# Side-chain replacements in a minibinder against bacterial archease

The target is the bacterial protein archease.

Target sequence: MDYELLDHTADACIRVYGKSIDELFENAACAMMELITDREKINPSQEIEIEVHGENIEELLVHWLQEILFLHEVKKMVFKDFRLNLISETHAKGKAIGEKIDIDKHELSFDIKAVTYHNLKIEPINDKLKVDIVFDV

Starting binder sequence: SERERKRELKERLRELLKRFKPYAKSNSAFAHQYDLVTRYIEASDDEVTADQLEDLARRIEKQLKILESQ

Predicted structure:
Amino acid sequence: MDYELLDHTADACIRVYGKSIDELFENAACAMMELITDREKINPSQEIEIEVHGENIEELLVHWLQEILFLHEVKKMVFKDFRLNLISETHAKGKAIGEKIDIDKHELSFDIKAVTYHNLKIEPINDKLKVDIVFDV
Amino acid sequence: SERERKRELKERLRELLKRFKPYAKSNSAFAHQYDLVTRYIEASDDEVTADQLEDLARRIEKQLKILESQ
Repeated sequence: MDYELLDHTADACIRVYGKSIDELFENAACAMMELITDREKINPSQEIEIEVHGENIEELLVHWLQEILFLHEVKKMVFKDFRLNLISETHAKGKAIGEKIDIDKHELSFDIKAVTYHNLKIEPINDKLKVDIVFDV
Repeated sequence: SERERKRELKERLRELLKRFKPYAKSNSAFAHQYDLVTRYIEASDDEVTADQLEDLARRIEKQLKILESQ
């Protein structure tokens, strides 16, 4: 697990690391899903393709996570794994791999209402990238 | 009722989107948010909850208060 919870009142705040933008986005999506449910209980039986655009890399990250959250809430899915292919700083394609929510199997322990832009900045740290993400809960 | 509450919240969201549209035309993050809210409005009644729609409405209204005060 490449993230850590930060102390924040009324919100959830995580710090995510990755060796590349692709890995950072994948790890961010995994971390968001881990807040929602136990990923070990998810069968990666279905793939959903995701394509996102933004004006910069931080906006692209928000749109990536927002699309995953939309699929979770509206299509009633949970995801075990994610793949991201960065086309440019303003364009990415990816996949979310998981299954439909099964209430006998998946315990949804955390309700994420939104992904925010609060203090959102992707920064280098040593030989990898770091980002702090604040979710509205 | 939950069904009636959802109907009212979707109508509120449509009104909020009318106010939001000028900002969405000139900013890609706002355009994306406009699209996302539209997708929640267009989702079937069994795909969304009233609480989800209410949270969305509060977030858009809060953002509009900031934008309209500039």

All structures and binding outcomes described here are computed predictions, not experimental measurements.

## 1. Gln52Lys

Gln52, on binder helix 3, makes only marginal contact with target Glu73. Gln52Lys is predicted to stabilize the complex, and the mutant becomes the template for further replacements. Lys52 forms a salt bridge with Glu73 and a hydrogen bond to the backbone of target Lys113. These bonds probably outweigh the loss of the bridge between binder Asp55 and Lys113.

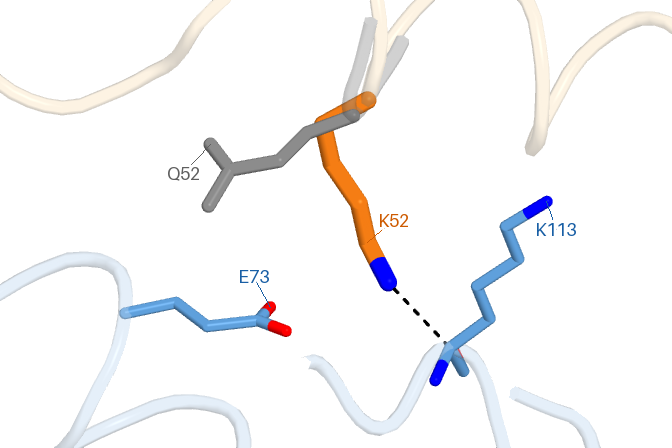
Gln52Lys beside target Glu73 and Lys113, with the old side chain gray, the new one orange and target residues blue. The close-ups each come from a single predicted structure, whose polar contacts are dashed; the text goes by what most predictions agree on, which may be fewer bonds.

## 2. Ser28His and Lys52Gln

Ser28, on binder helix 2, hydrogen-bonds to target Glu55 and Glu59, while Lys52 engages target Glu73 and Lys113. The mutant should bind far less avidly than the template. It has no reliable pose. Histidine may be too bulky at position 28, but the reversal at 52 confounds that reading.

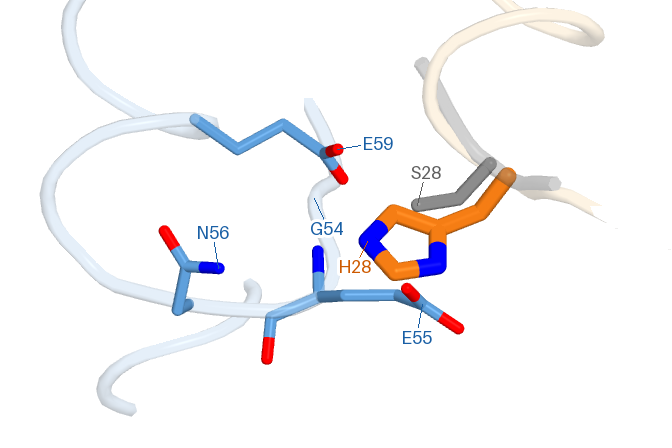
Ser28His overlaid on the template's pose, near target Glu55 and Glu59.

## 3. Arg39Ile

Arg39, on binder helix 2, forms a salt bridge with target Glu67 and lies against target Phe70. Isoleucine here greatly loosens the predicted grip. No dependable pose emerges, plausibly because a short, uncharged side chain cannot pair with Glu67.

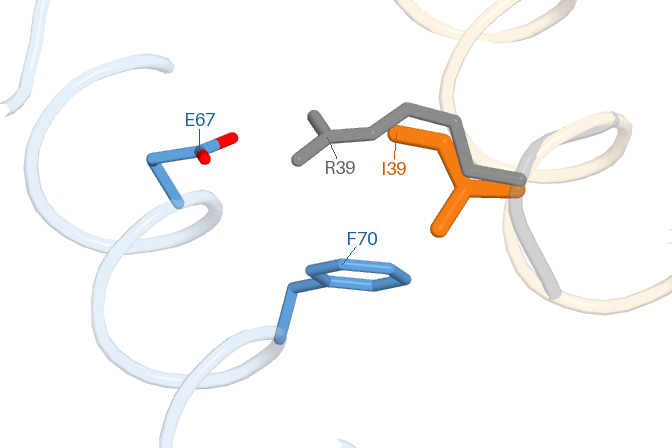
Arg39Ile overlaid on the template's pose, near target Glu67 and Phe70.

## 4. Tyr40Phe and Asp46Ala

Tyr40, on binder helix 2, rests on target Phe70 and Val74 and hydrogen-bonds to target Glu73; the binder's loop residue Asp46 grazes target Lys76. Together the replacements are predicted to destabilize the complex. Phe40 keeps the packing but lacks the hydrogen bond, and binder Glu47 and Lys52 lose their salt bridges. The missing hydroxyl is a likely cause, although Ala46 may contribute.

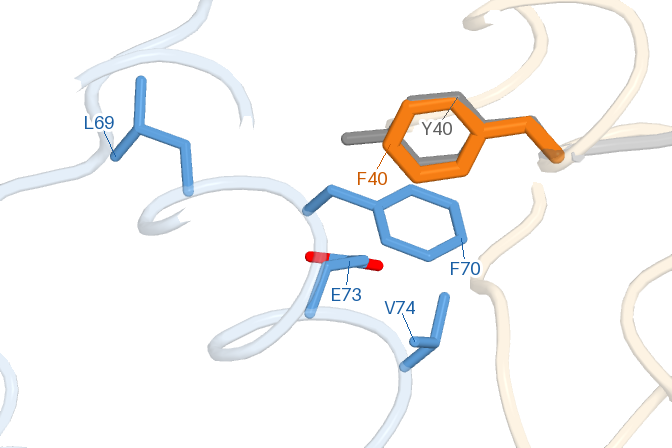
Tyr40Phe beside target Phe70, Glu73 and Val74.

## 5. Tyr40Leu and Glu47Tyr

Binder Tyr40 contacts target Phe70, Glu73 and Val74. Glu47, in the following loop, packs against Val74, pairs with target Lys75 and makes a backbone hydrogen bond to target Lys76. Binding is expected to be much weaker than the template's. The mutant cannot be placed with confidence, and losing either the ring at 40 or the charge at 47 could be responsible.

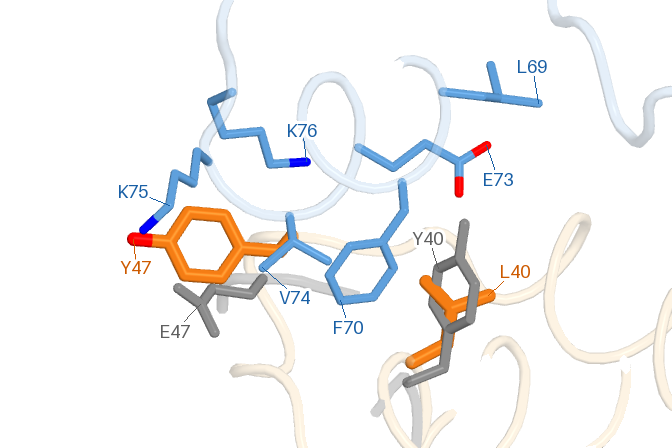
Tyr40Leu and Glu47Tyr near target Phe70, Glu73, Val74 and Lys75.

## 6. Ala43Pro

Ala43, in the same binder loop, just brushes target Val74. With proline, the modelled grip is far looser. Pro43 makes no lasting contact, and binder Glu47 loses its salt bridge to target Lys75, suggesting that proline's constrained backbone distorts the loop.

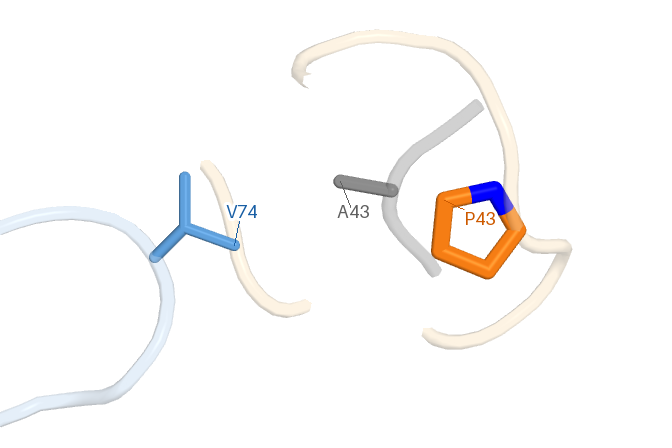
Ala43Pro beside target Val74.

## 7. Tyr23Phe and Ala29Lys

Tyr23, on binder helix 1, has no regular target contact. Ala29, on helix 2, touches target Tyr117 and hydrogen-bonds through its backbone to target Glu59. The pair is predicted to stabilize the complex, and both replacements enter the template. Lys29 packs against Glu59 as well as Tyr117, though the backbone bond is lost. Its longer reach may explain the gain, but Phe23, still off the interface, is not tested separately.

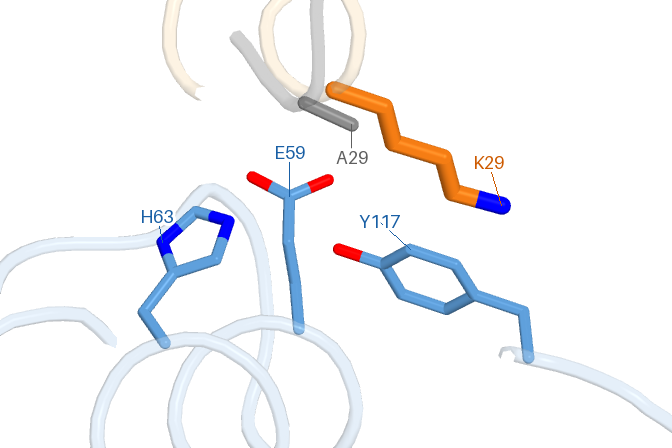
Ala29Lys beside target Glu59, His63 and Tyr117.

## 8. Asp46Phe and Glu47Tyr

Binder Asp46 lightly touches target Lys76, and Glu47 contacts target Val74, Lys75 and Lys76. This mutant should bind much less avidly than the template. Phe46 makes no steady contact. Tyr47 retains the packing and the backbone bond but not the Lys75 salt bridge, which is probably a substantial part of the cost.

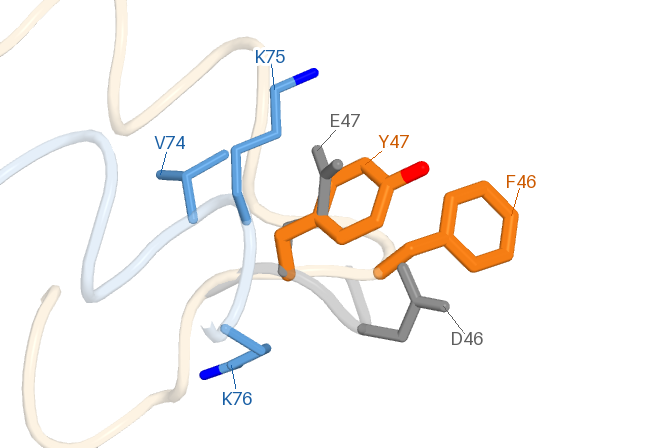
Asp46Phe and Glu47Tyr near target Val74, Lys75 and Lys76.

## 9. His32Thr and Glu47Trp

His32, on binder helix 2, lies against target His63 and Gln66 and hydrogen-bonds to the latter; Glu47 pairs with target Lys75. These replacements sharply loosen the computed grip. No credible pose remains, so the loss of a ring at 32 cannot be separated from the loss of charge at 47.

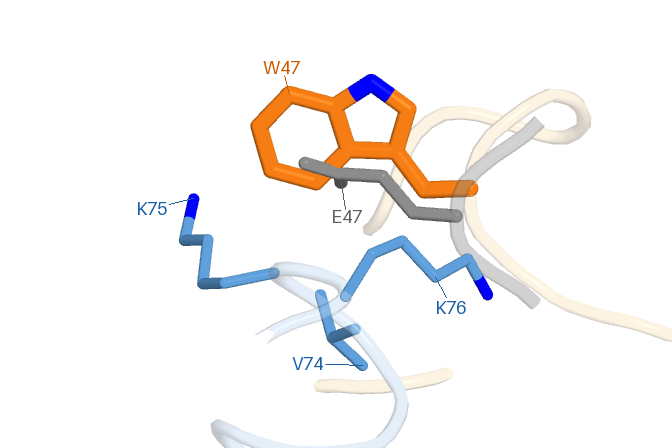
Glu47Trp overlaid on the template's pose, near target Val74, Lys75 and Lys76.

## 10. Glu15Lys

Glu15, on binder helix 1, makes no sustained contact with the target. Reversing its charge leaves the predicted stability of the complex about the same, and the template is kept. Lys15 also stays clear of the target, which probably explains the tolerance.

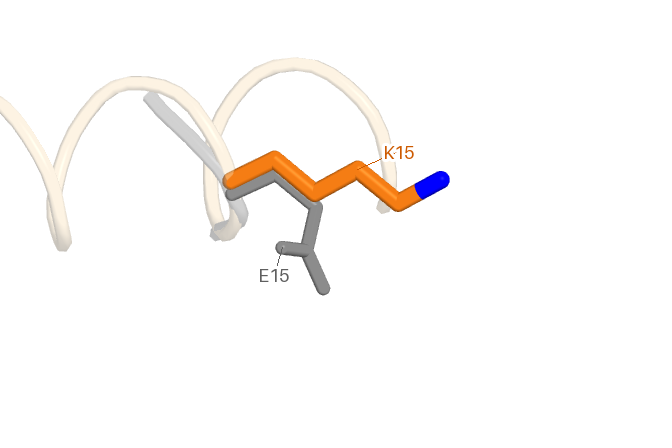
Glu15Lys, with no target residue close enough to draw.

## 11. Ser28Ala

Binder Ser28 hydrogen-bonds to target Glu55 and Glu59. The alanine mutant is expected to bind far less avidly than the template. Ala28 still touches Glu55 but cannot supply the side-chain hydrogen bonds, and binder Lys29 loses its packing against Glu59. A small hydroxyl side chain thus appears to anchor this end of helix 2.

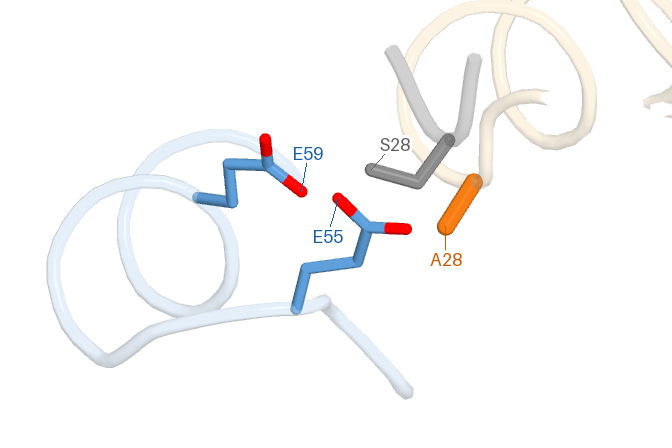
Ser28Ala beside target Glu55 and Glu59.

## 12. Tyr34His

Tyr34 lies on binder helix 2 without steadily touching the target. Histidine leaves the modelled grip essentially as it was, and is not adopted. His34 likewise makes no contact, consistent with a position outside the binding face.

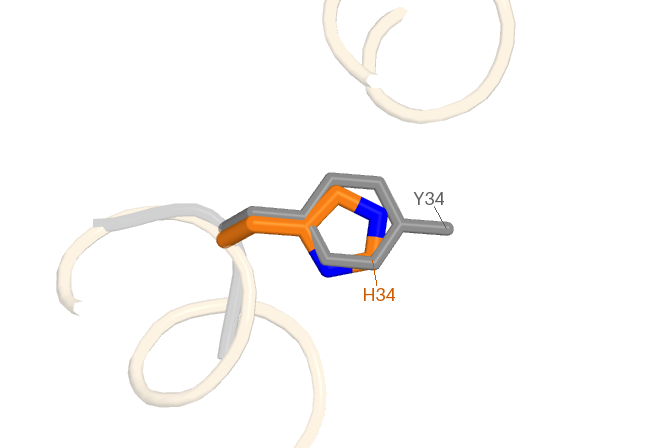
Tyr34His, with no target residue within drawing range.

## 13. Arg39Met and Glu47Tyr

Binder Arg39 and Glu47 form salt bridges with target Glu67 and Lys75, respectively. Replacing both is predicted to destabilize the complex severely. The pose becomes uncertain, as might be expected when neutral side chains replace paired charges, although the share of each replacement is unknown.

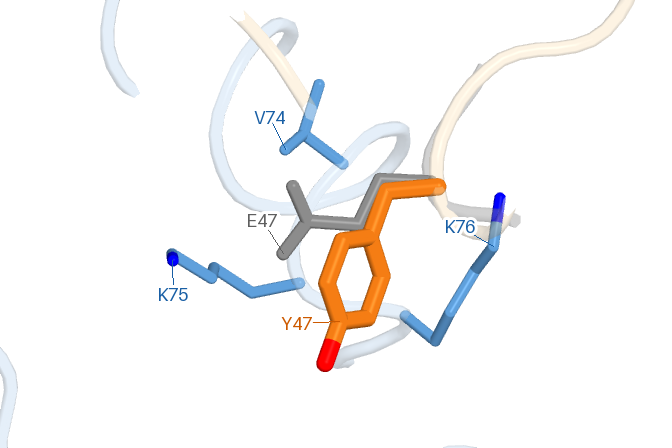
Glu47Tyr overlaid on the template's pose, near target Val74, Lys75 and Lys76.

## 14. Lys10Arg and His32Tyr

Lys10, on binder helix 1, has no stable target contact, whereas His32 engages target His63 and Gln66. The mutant should bind more avidly than the template, which it now replaces. Tyr32 keeps the packing, extends it to target Glu67 and hydrogen-bonds to Glu67 instead of Gln66. Binder Lys29 also regains its backbone bond to target Glu59. Arg10 stays off the interface, making Tyr32 the likelier, though not isolated, source of the gain.

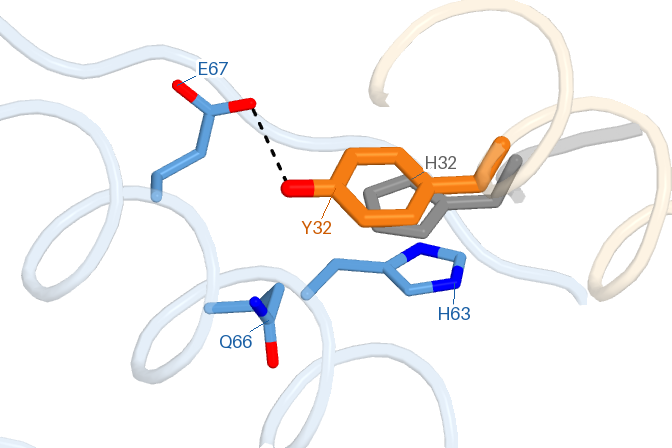
His32Tyr beside target His63, Gln66 and Glu67.

## 15. Lys29Glu and Glu47Arg

Binder Lys29 lies against target Glu59 and Tyr117, and Glu47 pairs with target Lys75. Reversing both charges greatly loosens the predicted grip. Glu29 hydrogen-bonds to target His63 and Tyr117 but sits near the negative Glu59, while Arg47 forfeits the salt bridge and approaches target Lys100. Binder Ser28 and Tyr32 lose their bonds to target Glu59 and Glu67, respectively. Repulsion at either site may contribute.

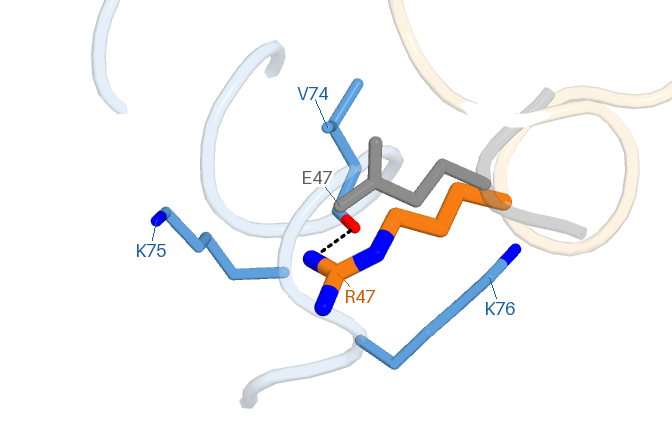
Glu47Arg beside target Val74, Lys75 and Lys76.

## 16. Glu47Ser and Lys52Leu

Binder Glu47 and Lys52 pair with target Lys75 and Glu73, respectively. The replacements are computed to destabilize the complex. Ser47 hydrogen-bonds to the backbone of target Val74 and Leu52 packs against Glu73, but neither can form a salt bridge. A restored bridge between binder Asp55 and target Lys113 apparently does not compensate.

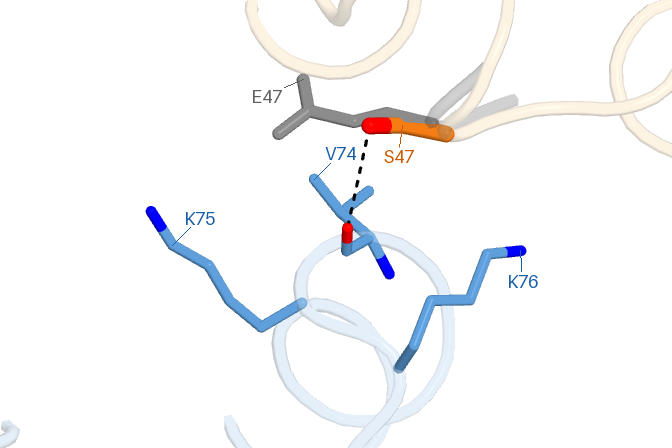
Glu47Ser beside target Val74, Lys75 and Lys76.

## 17. Arg58Gln and Lys62Arg

Arg58 and Lys62, on binder helix 3, have no persistent target contacts. The mutant should bind about as avidly as the template, which is retained. Neither new side chain engages the target, the probable reason that little changes.

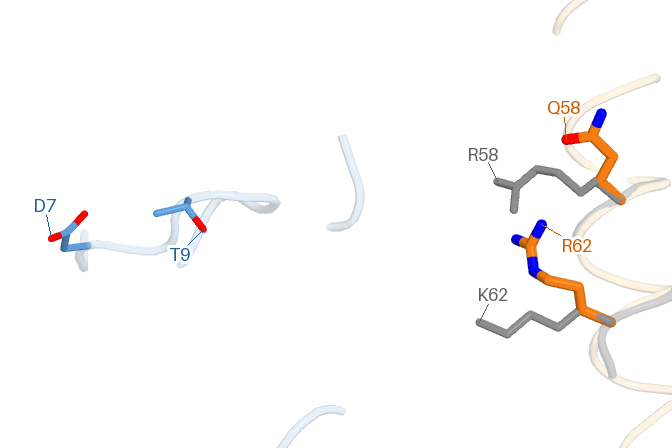
Arg58Gln and Lys62Arg, with target Asp7 and Thr9.

## 18. Tyr32Phe

Binder Tyr32 rests against target His63, Gln66 and Glu67 and hydrogen-bonds to Glu67. Phenylalanine loosens the predicted grip. Phe32 retains the packing against His63 and Gln66 but loses contact with Glu67. Since only the hydroxyl is removed, its bond to Glu67 probably accounts for tyrosine's advantage.

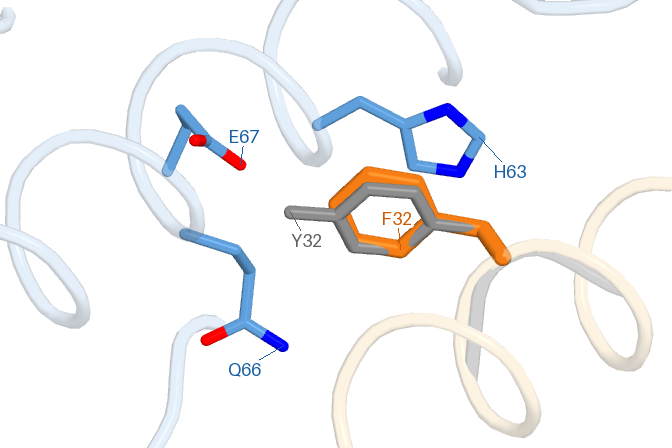
Tyr32Phe beside target His63, Gln66 and Glu67.

## Final design and interface preferences

The best design is mutant 14, which carries Lys10Arg, Tyr23Phe, Ala29Lys, His32Tyr and Gln52Lys. It is predicted to bind far better than the starting binder, with a confidently modelled interface.

Final binder sequence: SERERKRELRERLRELLKRFKPFAKSNSKFAYQYDLVTRYIEASDDEVTADKLEDLARRIEKQLKILESQ

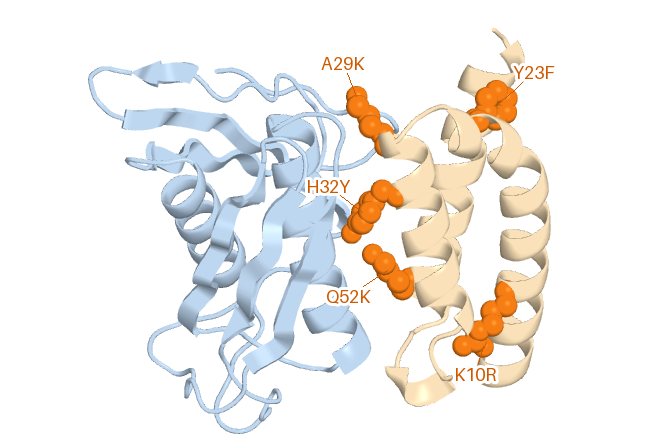
The final complex, with the target pale blue, the binder pale orange and side chains that differ from the start as orange spheres.

The predictions favor a binder whose helix 2 combines packing with polar bonds to the target's glutamates. Position 28 needs a small hydroxyl side chain for target Glu55 and Glu59, and lysine suits position 29, against target Glu59 and Tyr117. Tyr32 and Arg39 engage target Glu67. Leu36, never varied, joins Arg39 and Tyr40 around target Phe70, with Tyr40 also bonding to target Glu73.

Beyond that helix, the predictions favor complementary charges: Glu47 for target Lys75, Lys52 for target Glu73 and the untested Arg59 for target Asp136. Every mutant lacking Glu47 is predicted to bind less well, although each carries a second replacement. Binder positions 15, 34, 58 and 62 tolerate the changes tried, without benefit. The changes to avoid are removing the hydroxyl at 28, 32 or probably 40, neutralizing the salt-bridging residues, placing like charges together, and putting proline at loop position 43.